# Substitutions in a nanobody against methylated-DNA--protein-cysteine methyltransferase

The target was a bacterial methylated-DNA--protein-cysteine methyltransferase: MSSIFQSIHKLVAKIPPGRVATYGQIAAMLGVPGGARTVGWAMHGLPEGSEVPWHRVVGAGGLVRLPEFEGKAVQVILLRQEDVEVDGRGRIDLERFQWTAE

The starting nanobody, numbered sequentially along its chain, was: QVQLVESGGGMVQPGGSLRLSCAASGFTFSSNLMHWVRRAPGKGPEWVSTISPTKDITYYADSVKGRFTISRDNAKNTLYLQMNSLKPEDTALYYCAKLKSPTSFPTFSGLYWGQGTQVTVSS

Backbone model:
């Protein structure tokens, strides 16, 4: 596991229940080479049973979107269990739910 | 060991209905998210629907929303999929599934699957 992936995982672990961050937001906070795409790879690379709250990381504009598979259902349900409102198209109101890290 | 046994598949004309069942054992059914996944001929797997342990939160793929209803009976360790208004594109092998770890990032390799039950929708 690369040190940049470890840094991404550590930052994502700080997102509180009921809040979300975008892939781009995480990338900007760490100055990640490759930007949002690298954050996505770091989430996909989490080991089985990880407690890192990958479900709190969402796409631009608050869109819940998982690549290549329809695993969107798992993310939406995990977010709704934390009282994050997710509409029928998988969109979250970032004005209400975006993590403002201070 | 985890066992998931699907049933209720069959042949039906377009517009018809079927109800799938999945008998679960080898884990605490009432504490797990449960999923339906399907595999159409020559295609990769597709995540169809998910239901929370307490039944209060459900999710559906856009392609089945409004036509399929997921449900569960935690006393009987059984998962269900009511499929209405069936279309030829719903033809697939339908699997009951659970994630190997409850909060793992969802991948198809991270699932336990049943043997599947065949649904064929043809005119």
């Amino acid at each position: 596991m690369s040190s940049i992936f470890q840094s991404i995982h550590k930052l994502v672990a700080k997102i509180p229940p009921g809040r979300v961050a975008t892939y781009g937001q995480i990338a900007a906070m760490l100055g990640v080479p490759g930007g949002a795409r690298t954050v996505g790879w770091a989430m996909h690379g989490l080991p089985e049973g990880s407690e890192v709250p990958w479900h709190r990381v969402v796409g631009a504009g608050g869109l819940v979107r998982l690549p290549e598979f329809e695993g969107k259902a798992v993310q939406v349900i995990l977010l709704r269990q934390e009282d994050v409102e997710v509409d029928g198209r998988g969109r979250i109101d970032l004005e209400r739910f975006q993590w403002t890290a201070e | 060991q985890v066992q998931l046994v699907e049933s209720g598949g069959g042949m039906v004309q377009p517009g018809g209905s079927l109800r799938l069942s999945c008998a679960a054992s080898g884990f605490t059914f009432s504490s797990n998210l449960m999923h339906w996944v399907r595999r159409a001929p020559g295609k990769g797997p597709e995540w169809v629907s998910t239901i929370s342990p307490t039944k209060d939160i459900t999710y559906y793929a856009d392609s089945v929303k409004g036509r399929f209803t997921i449900s569960r009976d935690n006393a009987k360790n059984t998962l269900y999929l009511q499929m209405n208004s069936l279309k030829p594109e719903d033809t697939a092998l339908y699997y009951c599934a659970k994630l190997k770890s409850p909060t793992s990032f969802p991948t198809f390799s991270g699932l336990y699957w049943g043997q599947g039950t065949q649904v064929t929708v043809s005119s």

All structures and effects on binding were predicted by computer, and none was measured.

## p.Thr58Trp and p.Pro106Lys

Pairing p.Thr58Trp in the binder's CDR2 with p.Pro106Lys in CDR3 weakened the modelled interaction. Thr58 had only grazed target Ile77 and Arg80, whereas Pro106 had rested against target Trp54, Gly71 and Val74. That largely nonpolar patch may have suited a long, charged lysine poorly, but the candidate could not be placed reliably, and neither substitution was tested alone.

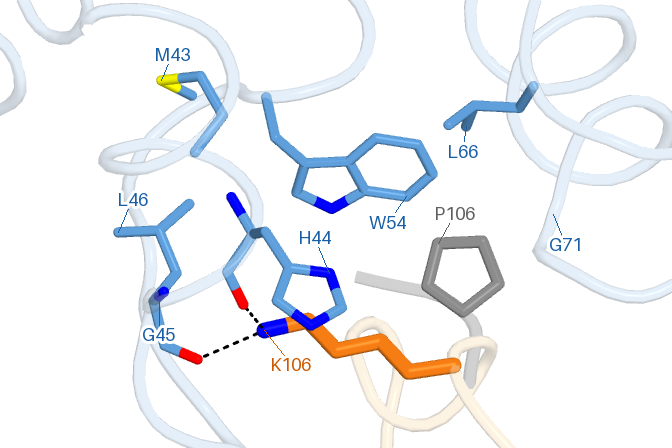
The p.Pro106Lys site, with the old side chain gray, the new one orange, and target residues including Trp54, Leu66 and Gly71 blue. The close-ups each come from a single predicted structure, whose polar contacts are dashed; the discussion ignores those that don't recur across predictions.

## p.Leu33Tyr

With p.Leu33Tyr in CDR1, the candidate ranked lower than the starting design. Leu33 had lain at the edge of target Val74, Ile77 and Leu78. No dependable complex emerged, so crowding by the larger ring remained only a possible explanation.

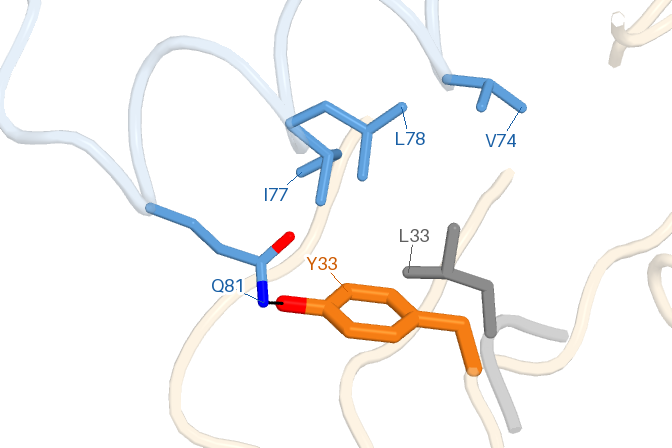
Binder p.Leu33Tyr beside target Val74, Ile77, Leu78 and Gln81.

## p.Leu33Pro, p.Ile57Leu, p.Phe105Met and p.Pro106Gly

Together, p.Leu33Pro, p.Ile57Leu, p.Phe105Met and p.Pro106Gly were predicted to weaken binding. Binder Ile57 had leaned on target Ile77, Arg80 and Gln81, and binder Phe105 on target Met43, His44, Trp54 and Leu66. Reshaping both contacts while changing backbone freedom in CDR1 and CDR3 may have disturbed the fit, although the new arrangement was uncertain.

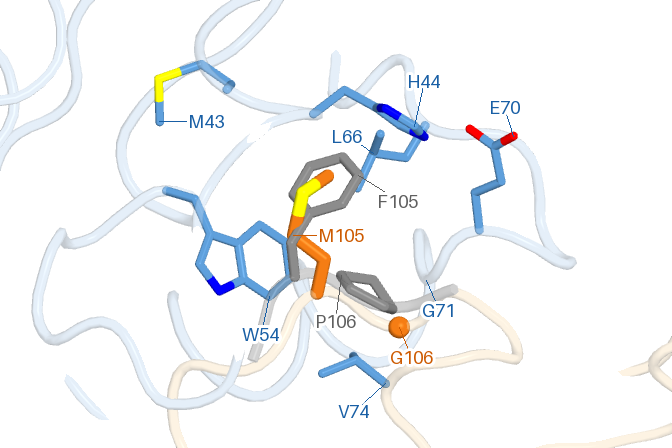
Binder p.Phe105Met and p.Pro106Gly among target Met43, His44, Trp54 and Val74.

## p.Thr50Ile, p.Tyr59Arg, p.Ser104Asn and p.Thr107Asn

The modelled interaction got weaker with p.Thr50Ile, p.Tyr59Arg, p.Ser104Asn and p.Thr107Asn. In CDR2, Thr50 and Tyr59 had met Ile77 on a target helix, the tyrosine also covering its Ala73 and Val76. In CDR3, Ser104 had hydrogen-bonded to the backbone of target Gly49, while Thr107 scarcely reached target His44. Loss of the aromatic cover was one plausible cost, with no trustworthy structure to confirm it.

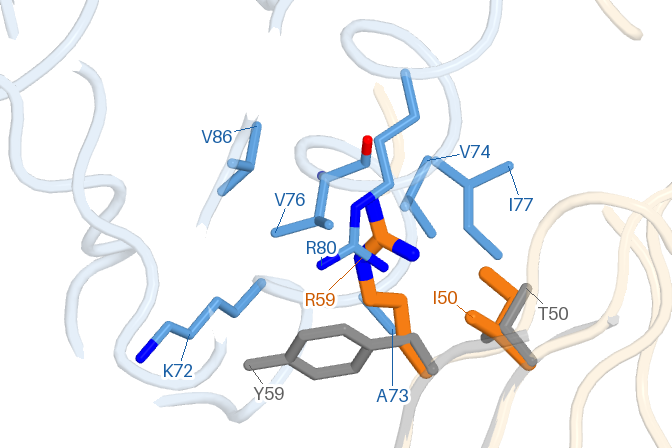
Binder p.Tyr59Arg and p.Thr50Ile, overlaid on the earlier design's pose, near target Ala73, Val76 and Ile77.

## p.Ser104Asn and p.Pro106Phe

A candidate carrying p.Ser104Asn and p.Pro106Phe in CDR3 ranked lower. Its contacts could not be assigned. Both side chains grew, which may have upset the short hydrogen-bonding reach to target Gly49 or the compact fit against target Trp54 and Val74.

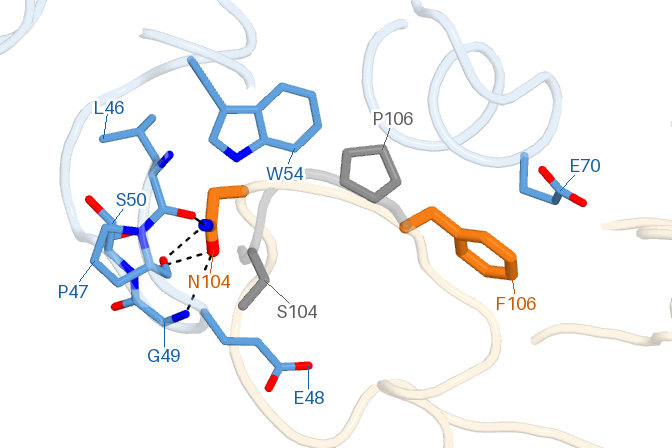
Binder p.Pro106Phe and p.Ser104Asn with target Glu48, Gly49 and Trp54.

## p.Ser52Met and p.Tyr59Ile

In CDR2, p.Ser52Met with p.Tyr59Ile was predicted to weaken binding. Ser52 had brushed target Ile77 and Gln81, while Tyr59 lay against the same helix. A branched isoleucine might not replace a broad ring despite being hydrophobic, but the binder's placement was too uncertain to tell.

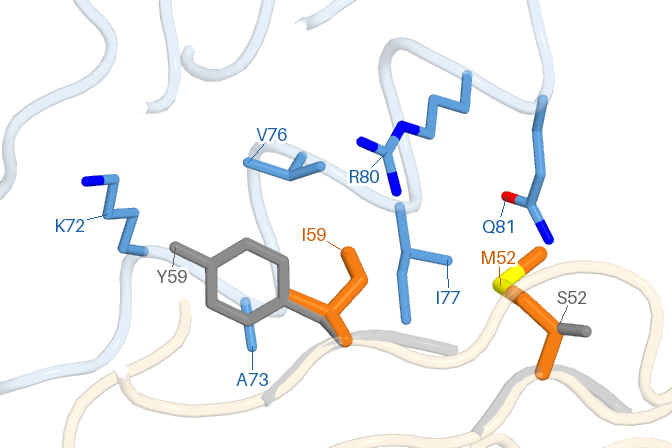
Binder p.Tyr59Ile and p.Ser52Met, superimposed on the earlier design's pose, beside target Ala73, Ile77 and Gln81.

## p.Phe108Tyr

The CDR3 substitution p.Phe108Tyr left the ranking about the same. Either ring lay against target Phe69, and the added hydroxyl found no hydrogen-bond partner on the target. Elsewhere, binder Tyr59 lost contact with target Ile77. The substitution was not kept.

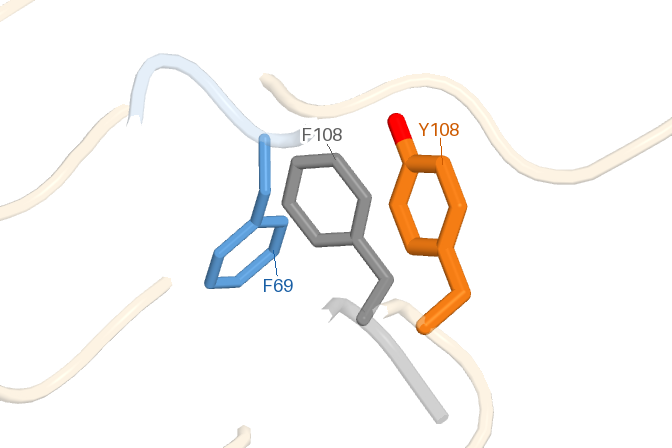
Binder p.Phe108Tyr next to target Phe69.

## p.Ser101Arg

Introducing p.Ser101Arg into CDR3 made the modelled interaction weaker. The serine had made only glancing contact with target Gly49. Although target Glu48 offered an opposite charge nearby, the arginine candidate had no well-defined binding geometry, and the contacts did not explain the decline.

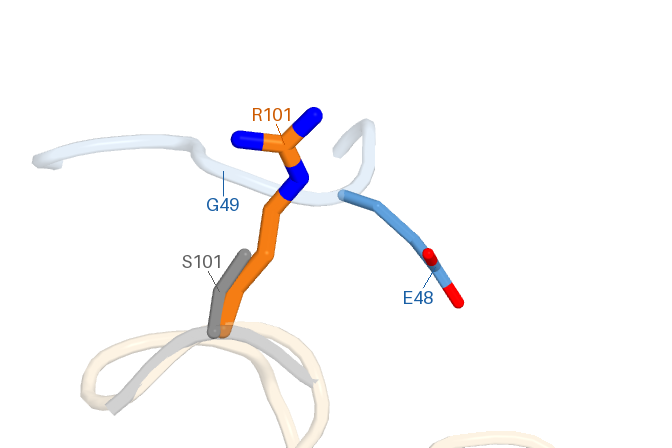
Binder p.Ser101Arg near target Glu48 and Gly49.

## p.Pro106Leu

On its own, p.Pro106Leu ranked lower. Leucine preserved the nonpolar character of the proline that had faced target Trp54, Gly71 and Val74, yet gave no reliable complex. Taken with the lysine and phenylalanine candidates, this suggested limited room at binder position 106.

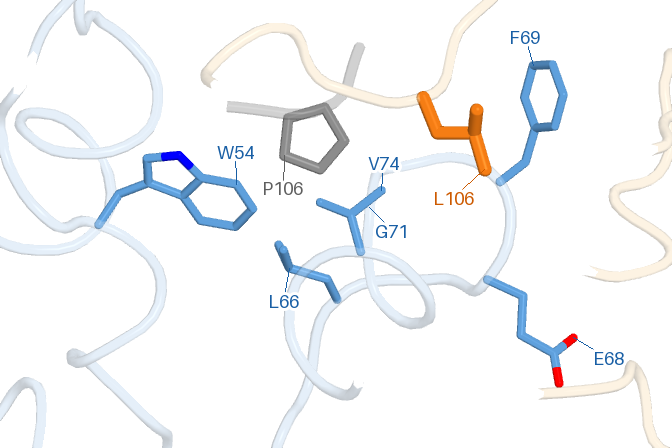
Binder p.Pro106Leu among target Trp54, Gly71 and Val74.

## p.Ser52Asn, p.Thr103Asn, p.Ser104Gly and p.Phe105Arg

Together, p.Ser52Asn, p.Thr103Asn, p.Ser104Gly and p.Phe105Arg were predicted to strengthen binding, and this candidate replaced the starting sequence as the working design. The longer Asn52 formed a hydrogen bond to target Gln81. Asn103 preserved a backbone hydrogen bond to target Trp54, while Gly104 gave up the serine's bond to target Gly49.

Binder Arg105 retained packing against target His44, Trp54 and Leu66 and added a hydrogen bond to that histidine. Its long chain and flat guanidinium group apparently could stand in for a ring while supplying polar contacts. Elsewhere, binder Pro45 met target Phe69, and binder Thr58 gained a backbone hydrogen bond to target Arg80. No single substitution could be credited.

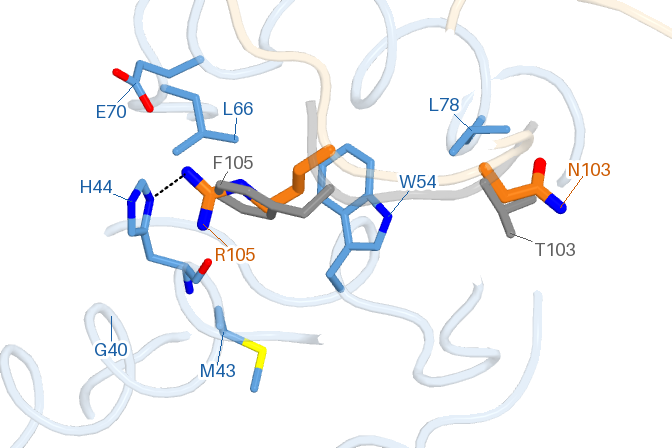
Binder p.Phe105Arg and p.Thr103Asn with target Met43, His44, Trp54 and Leu66.

## p.Tyr59Asp

With p.Tyr59Asp, the candidate ranked far lower than the new working design. There, binder Tyr59 had hydrogen-bonded to target Glu68 and lain across target Glu68, Ala73, Val76 and Ile77. The variant could not be positioned with confidence, but a short aspartate probably forfeited that packing and brought like charges together.

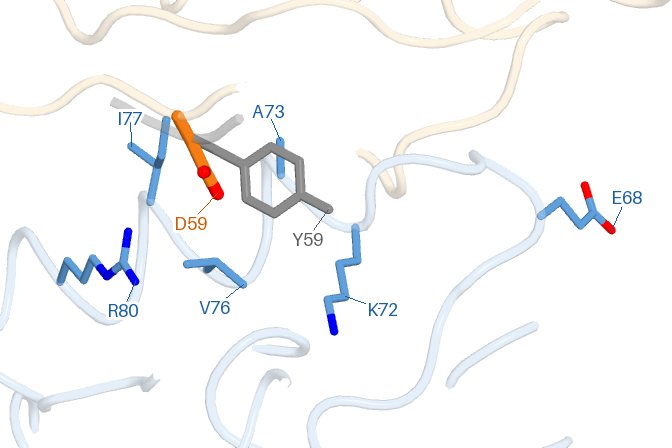
Binder p.Tyr59Asp beside target Glu68, Ala73, Val76 and Ile77.

## p.Thr50Ile, p.Pro53Asn, p.Thr58Tyr and p.Gly104Arg

Combining p.Thr50Ile, p.Pro53Asn, p.Thr58Tyr and p.Gly104Arg made the modelled interaction much weaker. Binder Thr50 and Thr58 had engaged target Ile77 and Arg80, respectively, while binder Pro53 and Gly104 hardly met the target. Added bulk in both loops may have obstructed their approach, though no credible arrangement was available to locate the cause.

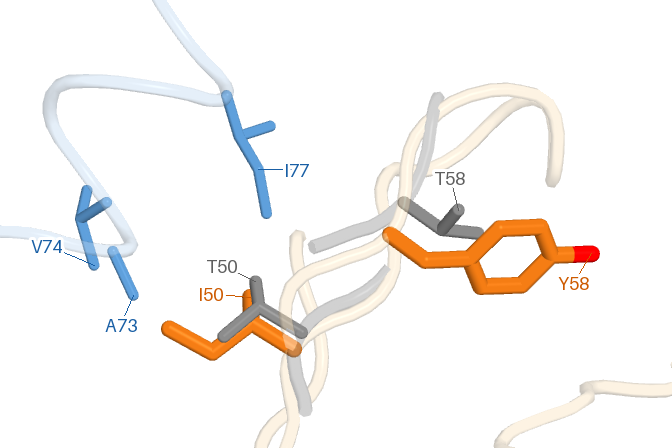
Binder p.Thr50Ile and p.Thr58Tyr near target Ala73, Val74 and Ile77.

## p.Pro106Gly

On its own, p.Pro106Gly ranked higher and was carried forward. Glycine surrendered the proline's packing against target Trp54, Gly71 and Val74, but its neighbours gained contacts. Binder Asn103 settled against target Gly49 and hydrogen-bonded to target Glu51, and binder Arg105 made a backbone hydrogen bond to target Glu48.

A freer backbone presumably let CDR3 adapt to this target loop. The same substitution had appeared earlier in a lower-ranking combination, a reminder that a group's outcome need not apply to each member or to another background.

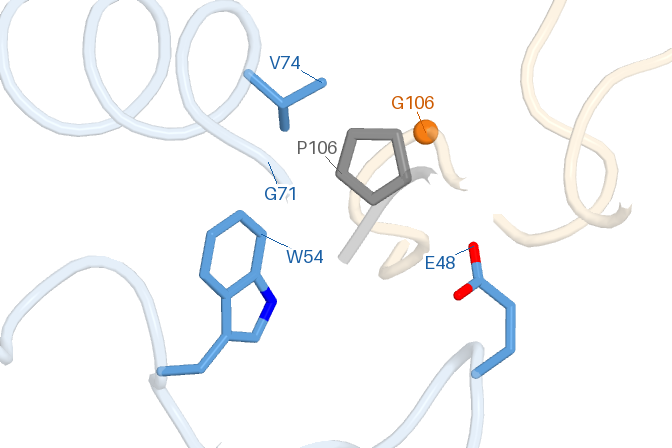
Binder p.Pro106Gly with target Glu48, Trp54, Gly71 and Val74.

## p.Asn52Leu

The CDR2 substitution p.Asn52Leu was predicted to weaken binding greatly. In this working design, Asn52 only skimmed target Ile77 and Gln81, so its contacts did not explain so large an effect, and those of leucine were unresolved. The earlier serine, methionine and asparagine variants were consistent with a preference for a small polar residue.

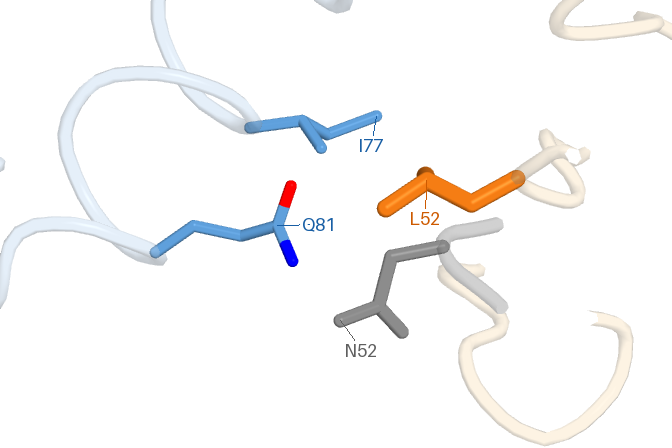
Binder p.Asn52Leu beside target Ile77 and Gln81.

## p.Thr50Lys, p.Pro53Leu, p.Tyr59Arg and p.Arg105Tyr

A candidate bearing p.Thr50Lys, p.Pro53Leu, p.Tyr59Arg and p.Arg105Tyr ranked far lower. Binder Arg105 had by then been hydrogen-bonding to the backbone of target Met43 and lying against target Trp54, Glu70 and Gly71. Tyrosine may have lacked that reach, and charges at binder positions 50 and 59 may have suited the surface around target Ile77 poorly. These possibilities could not be separated, and the complex remained ill-defined.

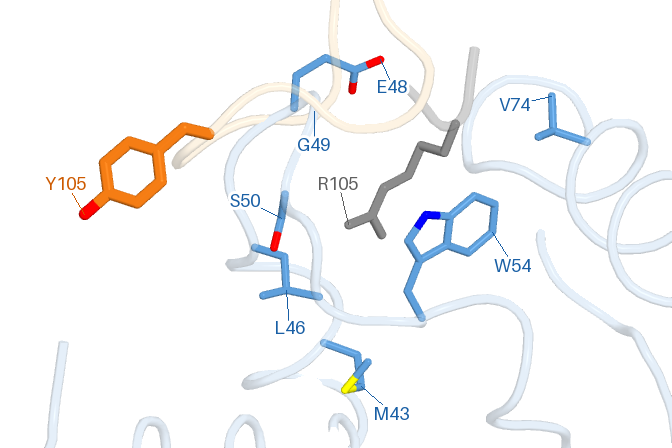
Binder p.Arg105Tyr, laid onto the earlier design's pose, near target Met43, Glu48 and Trp54.

## p.Pro53Ser and p.Gly110Asn

After p.Pro53Ser in CDR2 and p.Gly110Asn in CDR3, the modelled interaction was essentially unchanged. Ser53 made no persistent target contact, but neighbouring Asn52 regained its hydrogen bond to target Gln81. Asn110 packed against and hydrogen-bonded to target Glu48, which glycine had hardly reached. The cost of stripping water from these polar groups may have offset the new bonds, and the working design stayed as it was.

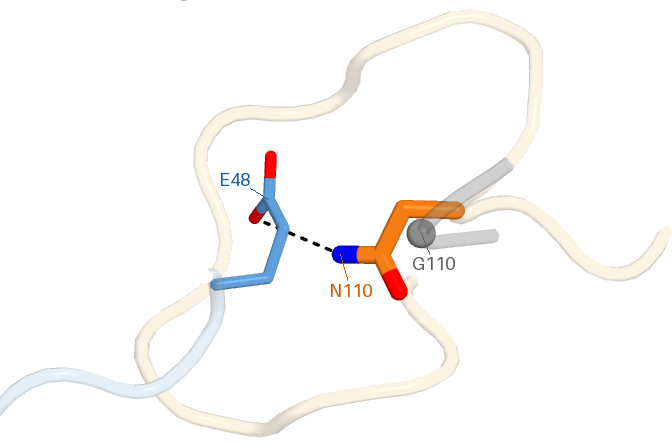
Binder p.Gly110Asn next to target Glu48.

## p.His35Ile and p.Pro53Ser

Pairing p.His35Ile in CDR1 with p.Pro53Ser made the modelled interaction stronger, and both entered the working design. His35 had lightly touched target Val74, and Pro53 target Gln81; neither replacement held a steady contact. Binder Asn52 again bonded to target Gln81, binder Asn103 exchanged its hydrogen bond to target Glu51 for one to the backbone of target Gly49, and binder Leu33 lost its packing against target Ile77.

The benefit therefore seemed indirect, perhaps arising from loop positioning. Comparison with the preceding candidate pointed toward Ile35 but did not isolate it.

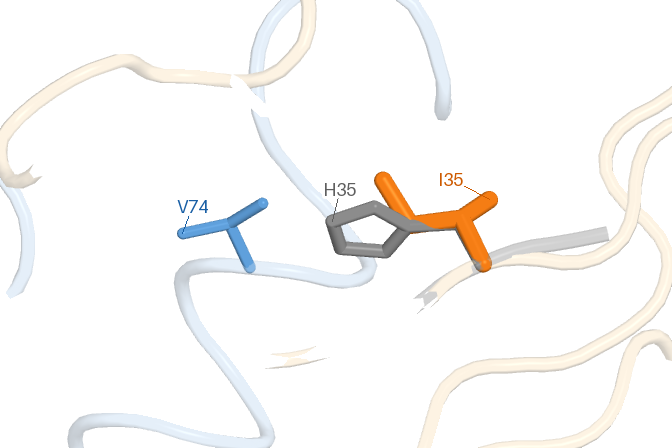
Binder p.His35Ile with target Val74.

## p.Phe108Trp

The CDR3 substitution p.Phe108Trp ranked lower and was not retained. Tryptophan pressed against target Phe69, which phenylalanine now only brushed, so the added contact did not account for the result. Since tyrosine had been tolerated earlier, the bulkier double ring may have strained its surroundings.

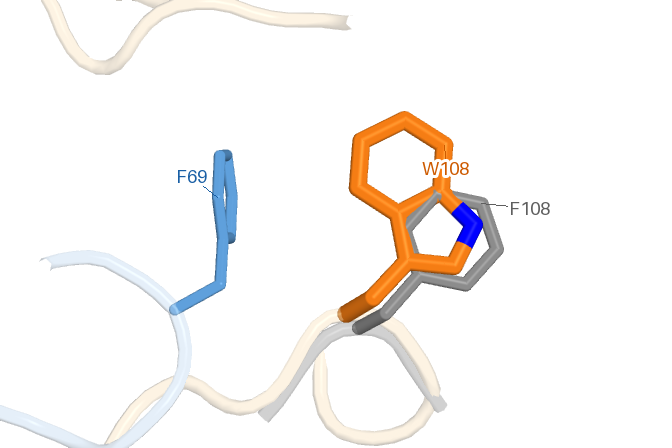
Binder p.Phe108Trp beside target Phe69.

## The resulting design and the target's preferences

The best design carried p.His35Ile, p.Ser52Asn, p.Pro53Ser, p.Thr103Asn, p.Ser104Gly, p.Phe105Arg and p.Pro106Gly. It ranked far higher than the start, and its interface was predicted with confidence.

Its sequence was: QVQLVESGGGMVQPGGSLRLSCAASGFTFSSNLMIWVRRAPGKGPEWVSTINSTKDITYYADSVKGRFTISRDNAKNTLYLQMNSLKPEDTALYYCAKLKSPNGRGTFSGLYWGQGTQVTVSS

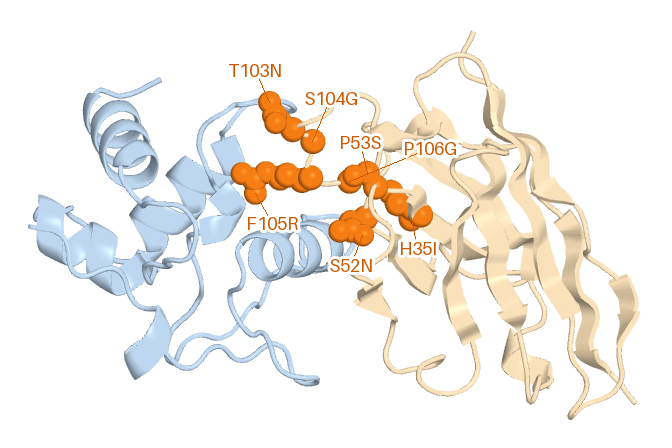
The whole final complex, with the target pale blue, the binder pale orange and side chains differing from the start as orange spheres.

The predictions favored a CDR2 that covered the target helix around Ile77 with uncharged side chains: Thr50, Ile57 and especially the aromatic Tyr59, which also hydrogen-bonded to target Glu68. At the polar end of that helix, the small amide of binder Asn52 met target Gln81, and binder Thr58 made a backbone bond to target Arg80. Binder Val37, Pro45, Trp47, Leu111 and Trp113 formed a hydrophobic cradle for target Phe69, and binder Lys65 bonded to the backbone of target Gly88, although none of these six was varied.

In CDR3, the predictions favored hydrogen-bonding side chains, Asn103 and Arg105, directed at the target backbone at Gly49 and Met43, with the arginine resting on target Trp54 and flanked by flexible glycines. They disfavored replacing binder Tyr59, particularly with an acid, and placing leucine at 52, large residues at 106, tyrosine at 33, arginine at 101 or tryptophan at 108.